# Design review of an antibody Fv against human RSPRY1

Target, from RING finger and SPRY domain-containing protein 1 (RSPRY1): LFLKEGRQLTYEKVNLSSIRAMLNSNDVSEYLKISPHGLEARCDASSFESVRCTFCVDAGVWYYEVTVVTSGVMQIGWATRDSKFLNHEGYGIGDDEYSCAYDGCRQLIWYNARSKPHIHPCWKEGDTVGFLLDLNEKQMIFFLNGNQLPPEKQVFSSTVSGFFAAASFMSYQQCEFNFGAKPF

Starting Fv: VH: QVQLQESGPGLVKPSQTLSLTCSFSGFSLSTEGVYVGWIRQPSGKGLEWLAHISWEDMTYYNPSLKSRLTISKDTSKNQVSLKITSVTAADTAVYFCARSPFWGYWFDSWGQGTLVTVSS VL: DIQMTQSTSSLSASVGDRVTITCRASFSIYSYLNWYQQKPGKAVKLLIYTASRLESGVPSRFSGSGSGTDYTLTISSLQQEDFATYFCQQSYDDPYTFGQGTKLEIK

Co-folded model of the target and the binder:
């Protein structure tokens, strides 16, 4: 959780003891494997498998990180409830108007099944990818090892509901989520 | 061989709508990643980005001018148009069109510009 | 809006000199910074994109550097044809603002 003052950001740790911040095993496509602690996911299927986290945010500035476990194709970002998991059609997070995703393998930002290149290098195993959602300024910002990209704004023209952290995984891809339990 | 050419009215009266056309050759606005945009320069002053449009018809406008601007394209004619409503003397400038080969992040080819004067 | 400041509006130098033109952004722009050359009666020409990458066909005497908020354009050995006005432009966040320009005059 981040609190914005001008262009400077501060954060507070939110006590989530009554709501466990993790990947939602009840909001996941058919073949995605989720770890027992709910913070890692891996696809071993040929389809493009997706998940949303357990919490929906509709106000404020929010941030989470992902550690890249495998350096292949994943689309990681933010999605509303209206984003659909079309895992057998190759559609994932960023492939509709209700989601926006960072792809560090192919160096792309995805929105509405359209992509644009970004200047980050390809992600590597062990890299930290950051995901900021600013609901005050209506922008999303992606980070690789602390280096930020231009804000993404187009997804807010189509959305009327809150956002979940969300991700899609190609075969054999895996990453670990940090929703704030570890320091950033 | 990439060329862009602006055309416009030269003189426009205050409160009217300014219409500009960019005609180009040597590239297609149907090519992935290609944008065409408009930048203006008042006499003796700096450059101001106005708008650009993508090969997929996504439009982007300078927020301070957005209510007055409309950008459109005609891919079959290799043309991009800009309209500015309710013009004032502050809109007097040289208007350039320019191509971006890479998602609007830089403009690698520019037209020569066309002067538009807003005067009664 | 991200303000782009070129602190020097006019600069005089001789052929053969090394010339440096500076540009400062009001916010970090993460190398989303371009340099353009404008000569009277000619189309604007892209020199440098993404802070340091040389556009095809631009002489190698031009180079760009910088990070964060501070960026520079360098001409290593000034030539007669380099008389022009030079603009930086950020492409990080809309509106994609330009610096005020630096006019390079050759003695």
């Amino acid at each position: 959780l981040f609190l914005k003052e001008g262009r400077q950001l501060t954060y507070e740790k939110v006590n989530l003891s009554s709501i466990r911040a993790m990947l939602n095993s009840n909001d996941v496509s058919e073949y995605l494997k989720i770890s027992p602690h709910g913070l890692e996911a891996r696809c071993d299927a040929s389809s493009f498998e997706s998940v949303r986290c357990t919490f929906c945010v509709d106000a404020g500035v929010w941030y989470y990180e992902v550690t890249v476990v495998t350096s292949g194709v994943m689309q990681i970002g933010w999605a509303t409830r209206d984003s659909k998991f079309l895992n057998h059609e190759g559609y994932g997070i960023g492939d509709d108007e209700y989601s926006c995703a960072y792809d560090g393998c192919r160096q792309l930002i995805w929105y509405n099944a359209r992509s644009k290149p970004h200047i980050h290098p390809c992600w590597k195993e062990g890299d930290t990818v950051g995901f900021l959602l600013d609901l005050n300024e209506k922008q999303m910002i992606f980070f690789l090892n602390g280096n930020q990209l231009p804000p993404e704004k187009q997804v807010f023209s189509s959305t009327v509901s809150g956002f979940f952290a969300a991700a899609s995984f190609m075969s054999y891809q895996q990453c670990e989520f940090n929703f704030g339990a570890k320091p950033f | 061989q990439v060329q862009l050419q602006e055309s416009g009215p030269g003189l426009v009266k205050p409160s009217q709508t300014l219409s500009l056309t960019c005609s180009f050759s040597g590239f297609s606005l149907s090519t992935e990643g290609v944008y065409v945009g408009w930048i203006r320069q008042p006499s003796g002053k700096g450059l101001e980005w106005l708008a650009h449009i993508s090969w997929e018809d996504m439009t982007y406008y300078n927020p301070s001018l957005k209510s007055r601007l409309t950008i459109s394209k005609d891919t079959s004619k290799n043309q991009v148009s800009l309209k500015i409503t309710s013009v004032t003397a502050a809109d007097t400038a040289v208007y350039f069109c320019a191509r971006s080969p890479f998602w609007g992040y830089w403009f690698d080819s520019w037209g020569q510009g066309t002067l538009v004067t807003v005067s009664s | 809006d991200i303000q782009m400041t070129q602190s020097t509006s006019s600069l005089s130098a001789s052929v053969g000199d090394r010339v440096t033109i500076t540009c400062r952004a009001s916010f970090s722009i993460y190398s989303y910074l371009n340099w353009y050359q404008q000569k009277p009666g000619k189309a604007v020409k892209l020199l440098i994109y993404t802070a340091s990458r040389l556009e095809s066909g631009v002489p190698s005497r031009f180079s760009g550097s910088g990070s964060g908020t501070d960026y520079t354009l360098t001409i290593s050995s000034l030539q007669q044809e380099d008389f022009a006005t030079y603009f930086c432009q950020q492409s990080y966040d809309d509106p994609y603002t330009f610096g005020q320009g630096t006019k390079l005059e050759i003695k």

Binder residues carry H: for the heavy chain or L: for the light chain, and unprefixed residues belong to the target. Numbering runs sequentially along each chain and follows no antibody scheme. All structures and binding effects were computed, not measured, and may be mistaken.

The site centred on a strand from Arg114 to Pro117, the loop residues flanking it, and a second stretch from Gln148 to Gln154. In the starting model, the heavy chain covered the strand, with CDR-H2 at Arg114 and Gln154 and CDR-H3 along Ser115 to Pro117. The light chain set tyrosines against Ile119 and the Gln148 to Pro151 loop, while L:Asp93 and L:Asp94 formed salt bridges with Lys153. Each trial modified the working design, meaning the best variant up to that point.

Trial 1. Introducing L:p.Tyr92Ala in CDR-L3 was predicted to lower binding. The tyrosine had hydrogen-bonded to Gln148 and the Leu149 backbone while lying along Leu149, Pro150 and Pro151. Alanine reached only Pro150, and the Fv shifted, rearranging contacts on both chains. This suggested that a methyl group was too small to seat CDR-L3 on the loop. The starting Fv remained the working design.

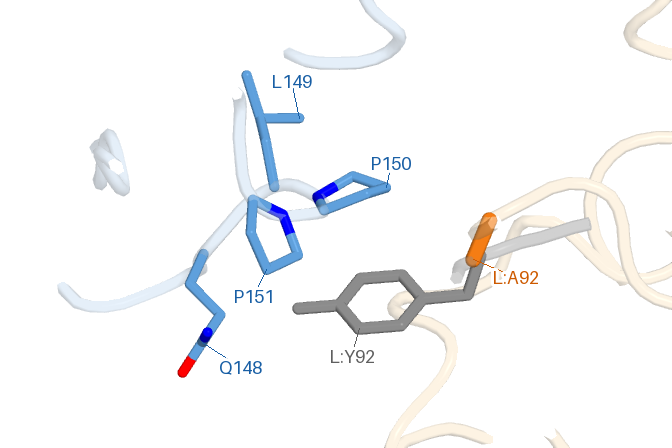
L:p.Tyr92Ala beside Gln148 to Pro151, with the old side chain in gray, the new one in orange and target residues in blue. Each close-up shows one of several predicted models, with close polar atoms joined by dashes; only those that persist from model to model count as bonds in the text.

Trial 2. The CDR-H2 variant combining H:p.Glu56Asp and H:p.Met58Tyr was modelled as affinity-enhancing. Aspartate preserved the glutamate's salt bridge and packing with Arg114. Methionine had rested only on Gln154, whereas tyrosine also lay against Arg114 and hydrogen-bonded to Asn112. An aromatic ring with a polar tip plausibly suited these neighbours, although neither mutation was tested alone. Both were carried forward.

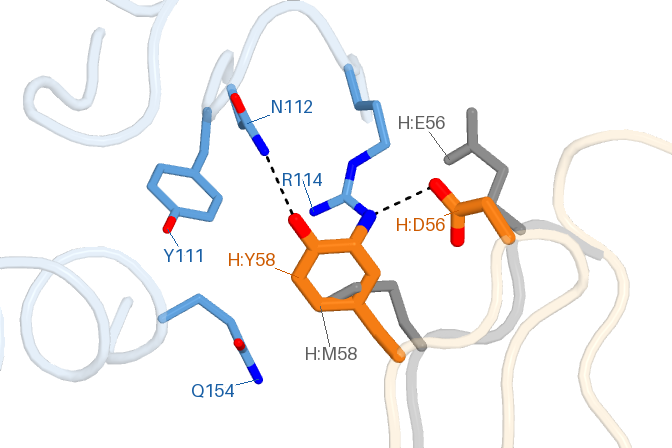
H:p.Glu56Asp and H:p.Met58Tyr with Tyr111, Asn112, Arg114 and Gln154.

Trial 3. H:p.Asp56Glu in CDR-H2 with H:p.Trp103Arg in CDR-H3 probably impaired binding severely, according to the prediction. The aspartate had paired with Arg114, and the tryptophan had covered Lys116 and Pro117 while hydrogen-bonding to the Ser115 backbone. The variant could not be placed reliably, so its contacts were unknown. Repulsion between the new arginine and Lys116 was one possible cause, but the mutations were not separated. Neither was kept.

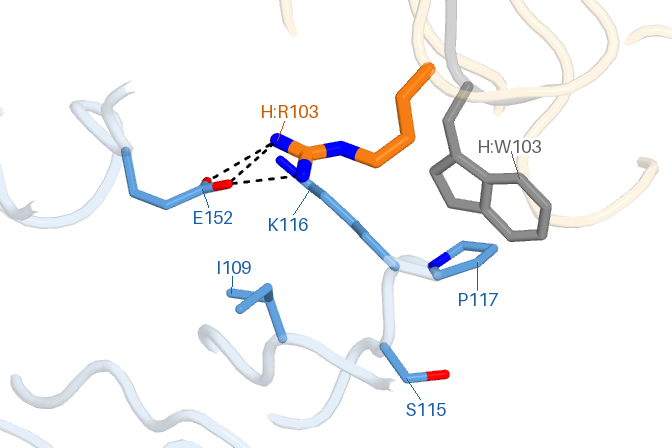
H:p.Trp103Arg with Ser115, Lys116, Pro117 and nearby target residues.

Trial 4. Introducing L:p.Thr50Tyr in CDR-L2 with L:p.Tyr92Val in CDR-L3 was predicted to leave binding about intact. L:Tyr50 reached Ile119, where threonine had made no lasting contact. L:Val92 touched only Pro150, giving up the tyrosine's hydrogen bonds and wider packing. A gain at one position may have offset a loss at the other. The working design was unchanged.

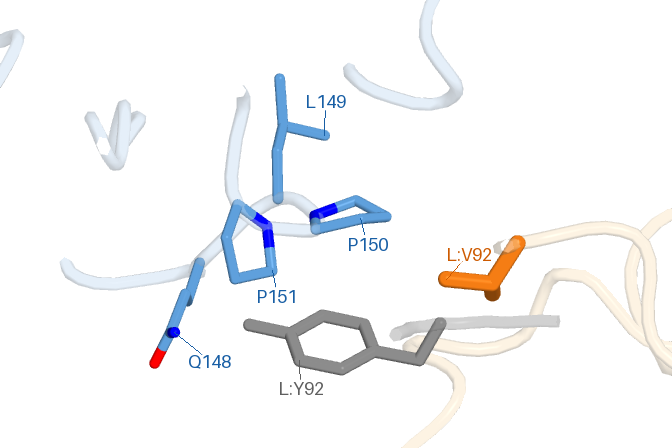
L:p.Tyr92Val with Gln148, Leu149, Pro150 and Pro151.

Trial 5. In the computed complex, L:p.Phe27Gln in CDR-L1 was an affinity-reducing change. Phenylalanine had leaned on Arg7, outside the main site, and glutamine found no stable partner. H:Trp55 gained packing against Arg114, but apparently too little to replace that aromatic contact. The variant was set aside.

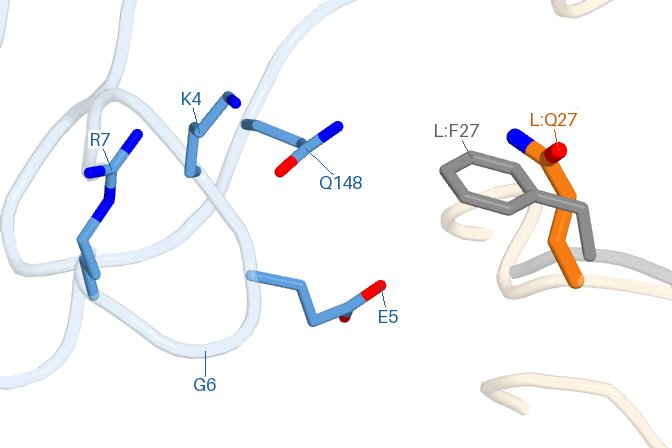
L:p.Phe27Gln with Lys4 to Arg7 and Gln148.

Trial 6. L:p.Tyr32Leu in CDR-L1 with L:p.Thr50Lys in CDR-L2 made little difference to predicted binding. Leucine retained the tyrosine's packing on Ile119 and Pro150, consistent with the nonpolar character of that patch. Lysine, like threonine, did not engage the target. Elsewhere, L:Tyr30 lost its hydrogen bond to Gln148, while H:Trp55 met Arg114 and L:Asp93 met Arg7. Neither mutation was retained.

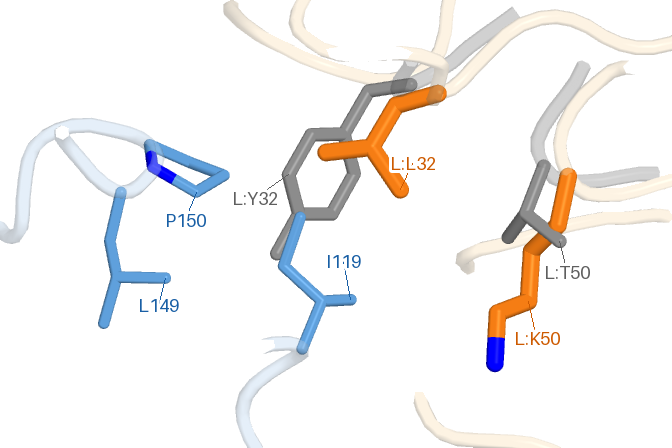
L:p.Tyr32Leu and L:p.Thr50Lys with Ile119, Leu149 and Pro150.

Trial 7. Introducing L:p.Tyr30Trp in CDR-L1 was predicted to lower binding sharply. Tyrosine had both hydrogen-bonded to Gln148 and packed against it. The tryptophan variant gave no dependable arrangement of the complex, so crowding by the larger ring could only be a conjecture. The working design stood.

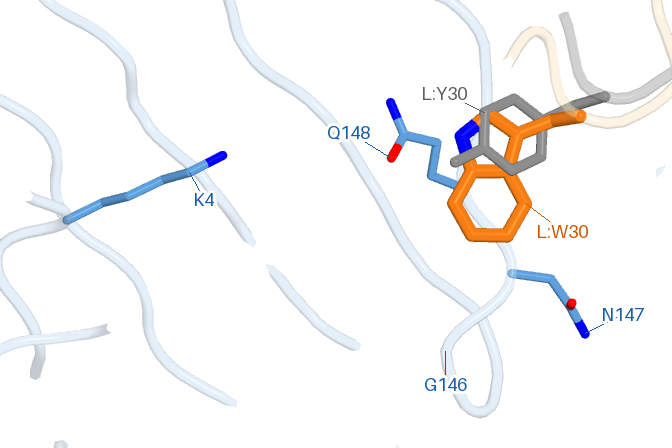
L:p.Tyr30Trp with Lys4, Gly146, Asn147 and Gln148.

Trial 8. The variant pairing L:p.Phe27Gln in CDR-L1 with L:p.Thr50Trp in CDR-L2 was computed to be affinity-enhancing. Glutamine again gave up Arg7, but tryptophan lay against His118 and Ile119, which threonine had not engaged. Because the glutamine alone had been unfavorable on the same working design in trial 5, the gain was attributable to tryptophan. Its broad ring presumably bridged the gap to this loop. Both mutations were carried forward.

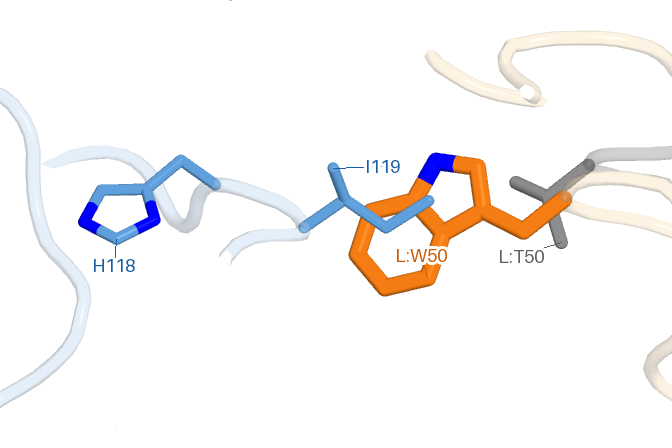
L:p.Thr50Trp with His118 and Ile119.

Trial 9. H:p.Trp103Val in CDR-H3 probably made little difference to binding, as modelled. Valine kept Pro117 but lost Lys116 and the hydrogen bond to the Ser115 backbone. Hydrogen bonds from H:Tyr35, H:Tyr58 and H:Tyr105 also disappeared. New packing by H:Trp55 on Lys116 and Pro117, and by H:Phe102 on His118, may have compensated. The working design kept tryptophan.

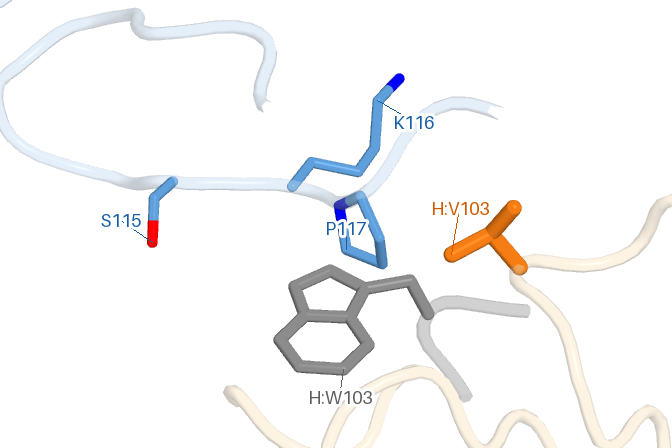
H:p.Trp103Val with Ser115, Lys116 and Pro117.

Trial 10. Introducing H:p.Ser54Glu in CDR-H2 greatly lowered predicted binding. Serine had only grazed Arg114, and glutamate formed a salt bridge with it. However, Arg114 lost its hydrogen bond with H:Tyr35 and its packing against H:Asp56, and H:Tyr58 lost its bond to Asn112. The longer, charged side chain seemed to disrupt a network worth more than the added salt bridge. Serine stayed.

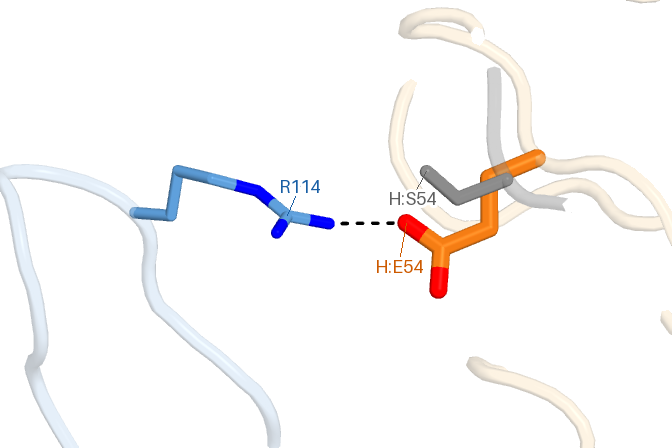
H:p.Ser54Glu with Arg114.

Trial 11. In the modelled complex, L:p.Tyr30Ser in CDR-L1 was an affinity-enhancing change. The tyrosine's packing and hydrogen bond with Gln148 gave way to a serine hydrogen bond with that residue's backbone. Together with trial 7, this suggested that a small polar group fitted against the loop more comfortably than a large ring. Serine entered the working design.

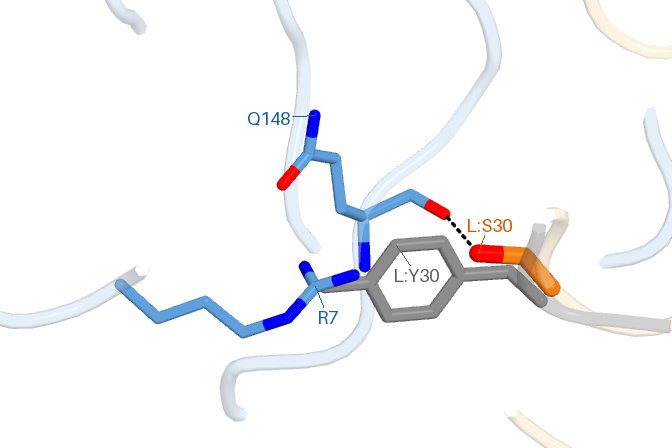
L:p.Tyr30Ser with Arg7 and Gln148.

Trial 12. H:p.Tyr58Trp in CDR-H2 with L:p.Ser28Asp in CDR-L1 made no clear difference to computed binding. Tryptophan kept Arg114 and exchanged the Asn112 hydrogen bond for packing on Tyr111 and Gln154. Aspartate, replacing an unengaged serine, hydrogen-bonded to Gln148, but L:Tyr92 lost its own bond to that residue. These exchanges may have cancelled out, and neither mutation was adopted.

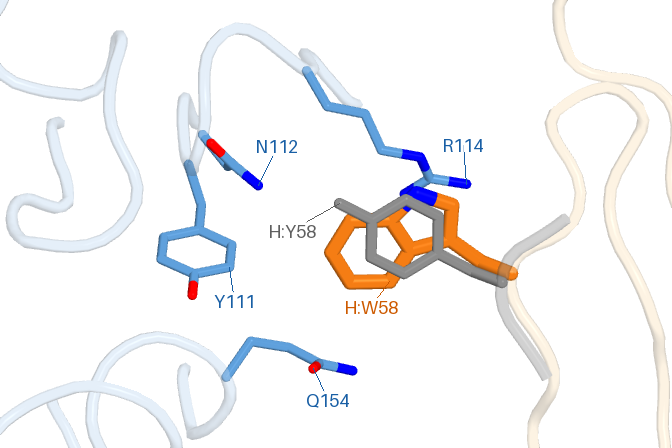
H:p.Tyr58Trp with Tyr111, Asn112, Arg114 and Gln154.

Trial 13. Introducing L:p.Tyr32Ile in CDR-L1 with L:p.Tyr92Val in CDR-L3 was predicted to lower binding severely. Between them, the tyrosines had hydrogen-bonded to Gln148 and the backbones of Ile119 and Leu149, and had packed across both loops. Each replacement touched only Pro150, and L:Trp50 lost His118. Each position had accepted an aliphatic residue in another pairing, so shortening both at once may have removed too much support. Both tyrosines stayed.

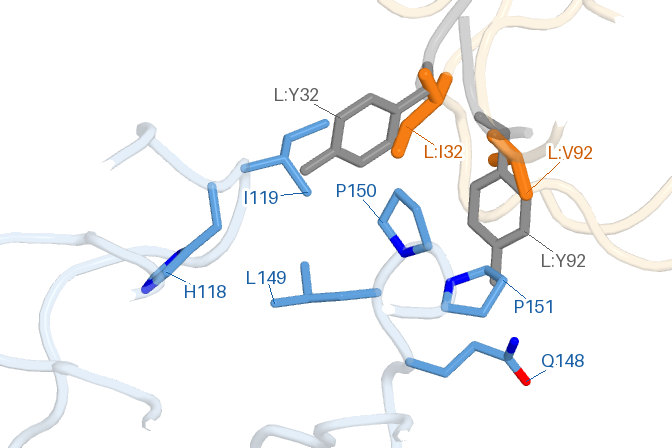
L:p.Tyr32Ile and L:p.Tyr92Val with His118, Ile119 and Gln148 to Pro151.

Trial 14. The H:p.Asp56Lys variant in CDR-H2 was modelled as strongly affinity-reducing. Aspartate had packed against Arg114 and formed a salt bridge with it, whereas lysine made no persistent contact. H:Tyr35, H:Trp55 and H:Tyr60 also lost contacts with Arg114, though H:Tyr58 gained hydrogen bonds to Arg114 and Gln154. Reversing the charge beside the arginine probably unsettled the whole cluster. Aspartate was retained.

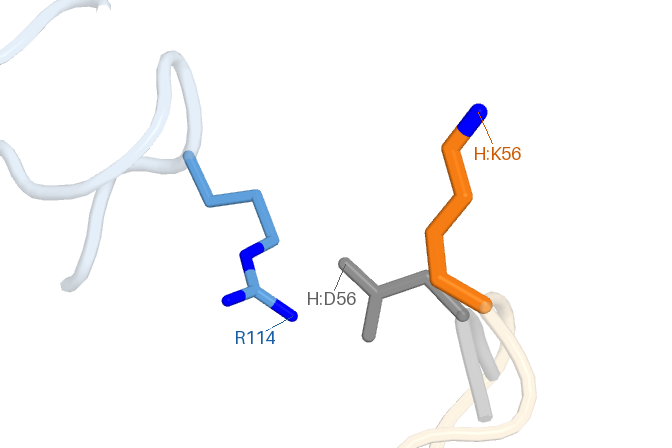
H:p.Asp56Lys with Arg114.

The best design overall was the one from trial 11: VH: QVQLQESGPGLVKPSQTLSLTCSFSGFSLSTEGVYVGWIRQPSGKGLEWLAHISWDDYTYYNPSLKSRLTISKDTSKNQVSLKITSVTAADTAVYFCARSPFWGYWFDSWGQGTLVTVSS VL: DIQMTQSTSSLSASVGDRVTITCRASQSISSYLNWYQQKPGKAVKLLIYWASRLESGVPSRFSGSGSGTDYTLTISSLQQEDFATYFCQQSYDDPYTFGQGTKLEIK

It carried H:p.Glu56Asp, H:p.Met58Tyr, L:p.Phe27Gln, L:p.Tyr30Ser and L:p.Thr50Trp. Its predicted binding was far better than that of the starting Fv, and its interface was modelled with confidence.

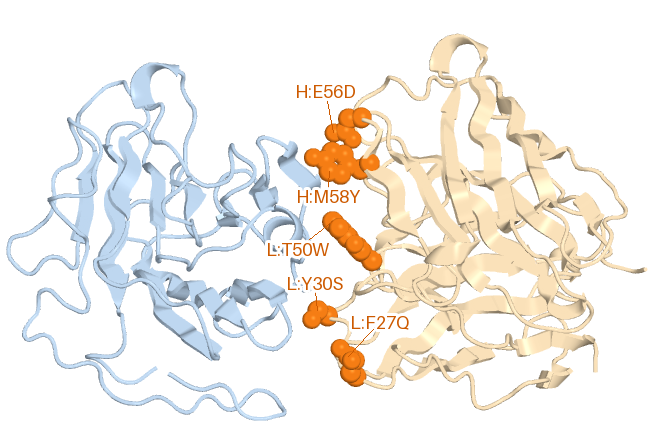
The final complex, with the target in pale blue, the binder in pale orange and side chains that differ from the start as orange spheres.

On the heavy chain, the predictions favored an acidic residue at H:56 facing Arg114, surrounded by the aromatics H:Tyr35, H:Trp55, H:Tyr58 and H:Tyr60, with a small serine at H:54. H:Phe102, H:Trp103 and H:Tyr105 covered Pro117, although valine served about as well at H:103.

On the light chain, they favored a large aromatic at L:50 against His118 and Ile119, and a small hydrogen-bonding residue at L:30. Tyrosines at L:32 and L:92 combined packing with backbone hydrogen bonds. L:Asp93 and L:Asp94 paired with Lys153 but were never varied. L:Gln27 came along with L:Trp50, and phenylalanine was preferred in the only direct comparison.

The predictions disfavored lysine at H:56, glutamate at H:54, tryptophan at L:30, alanine at L:92, and shortening L:32 and L:92 together. Arginine at H:103 was also suspect, though it was tried only in a pair.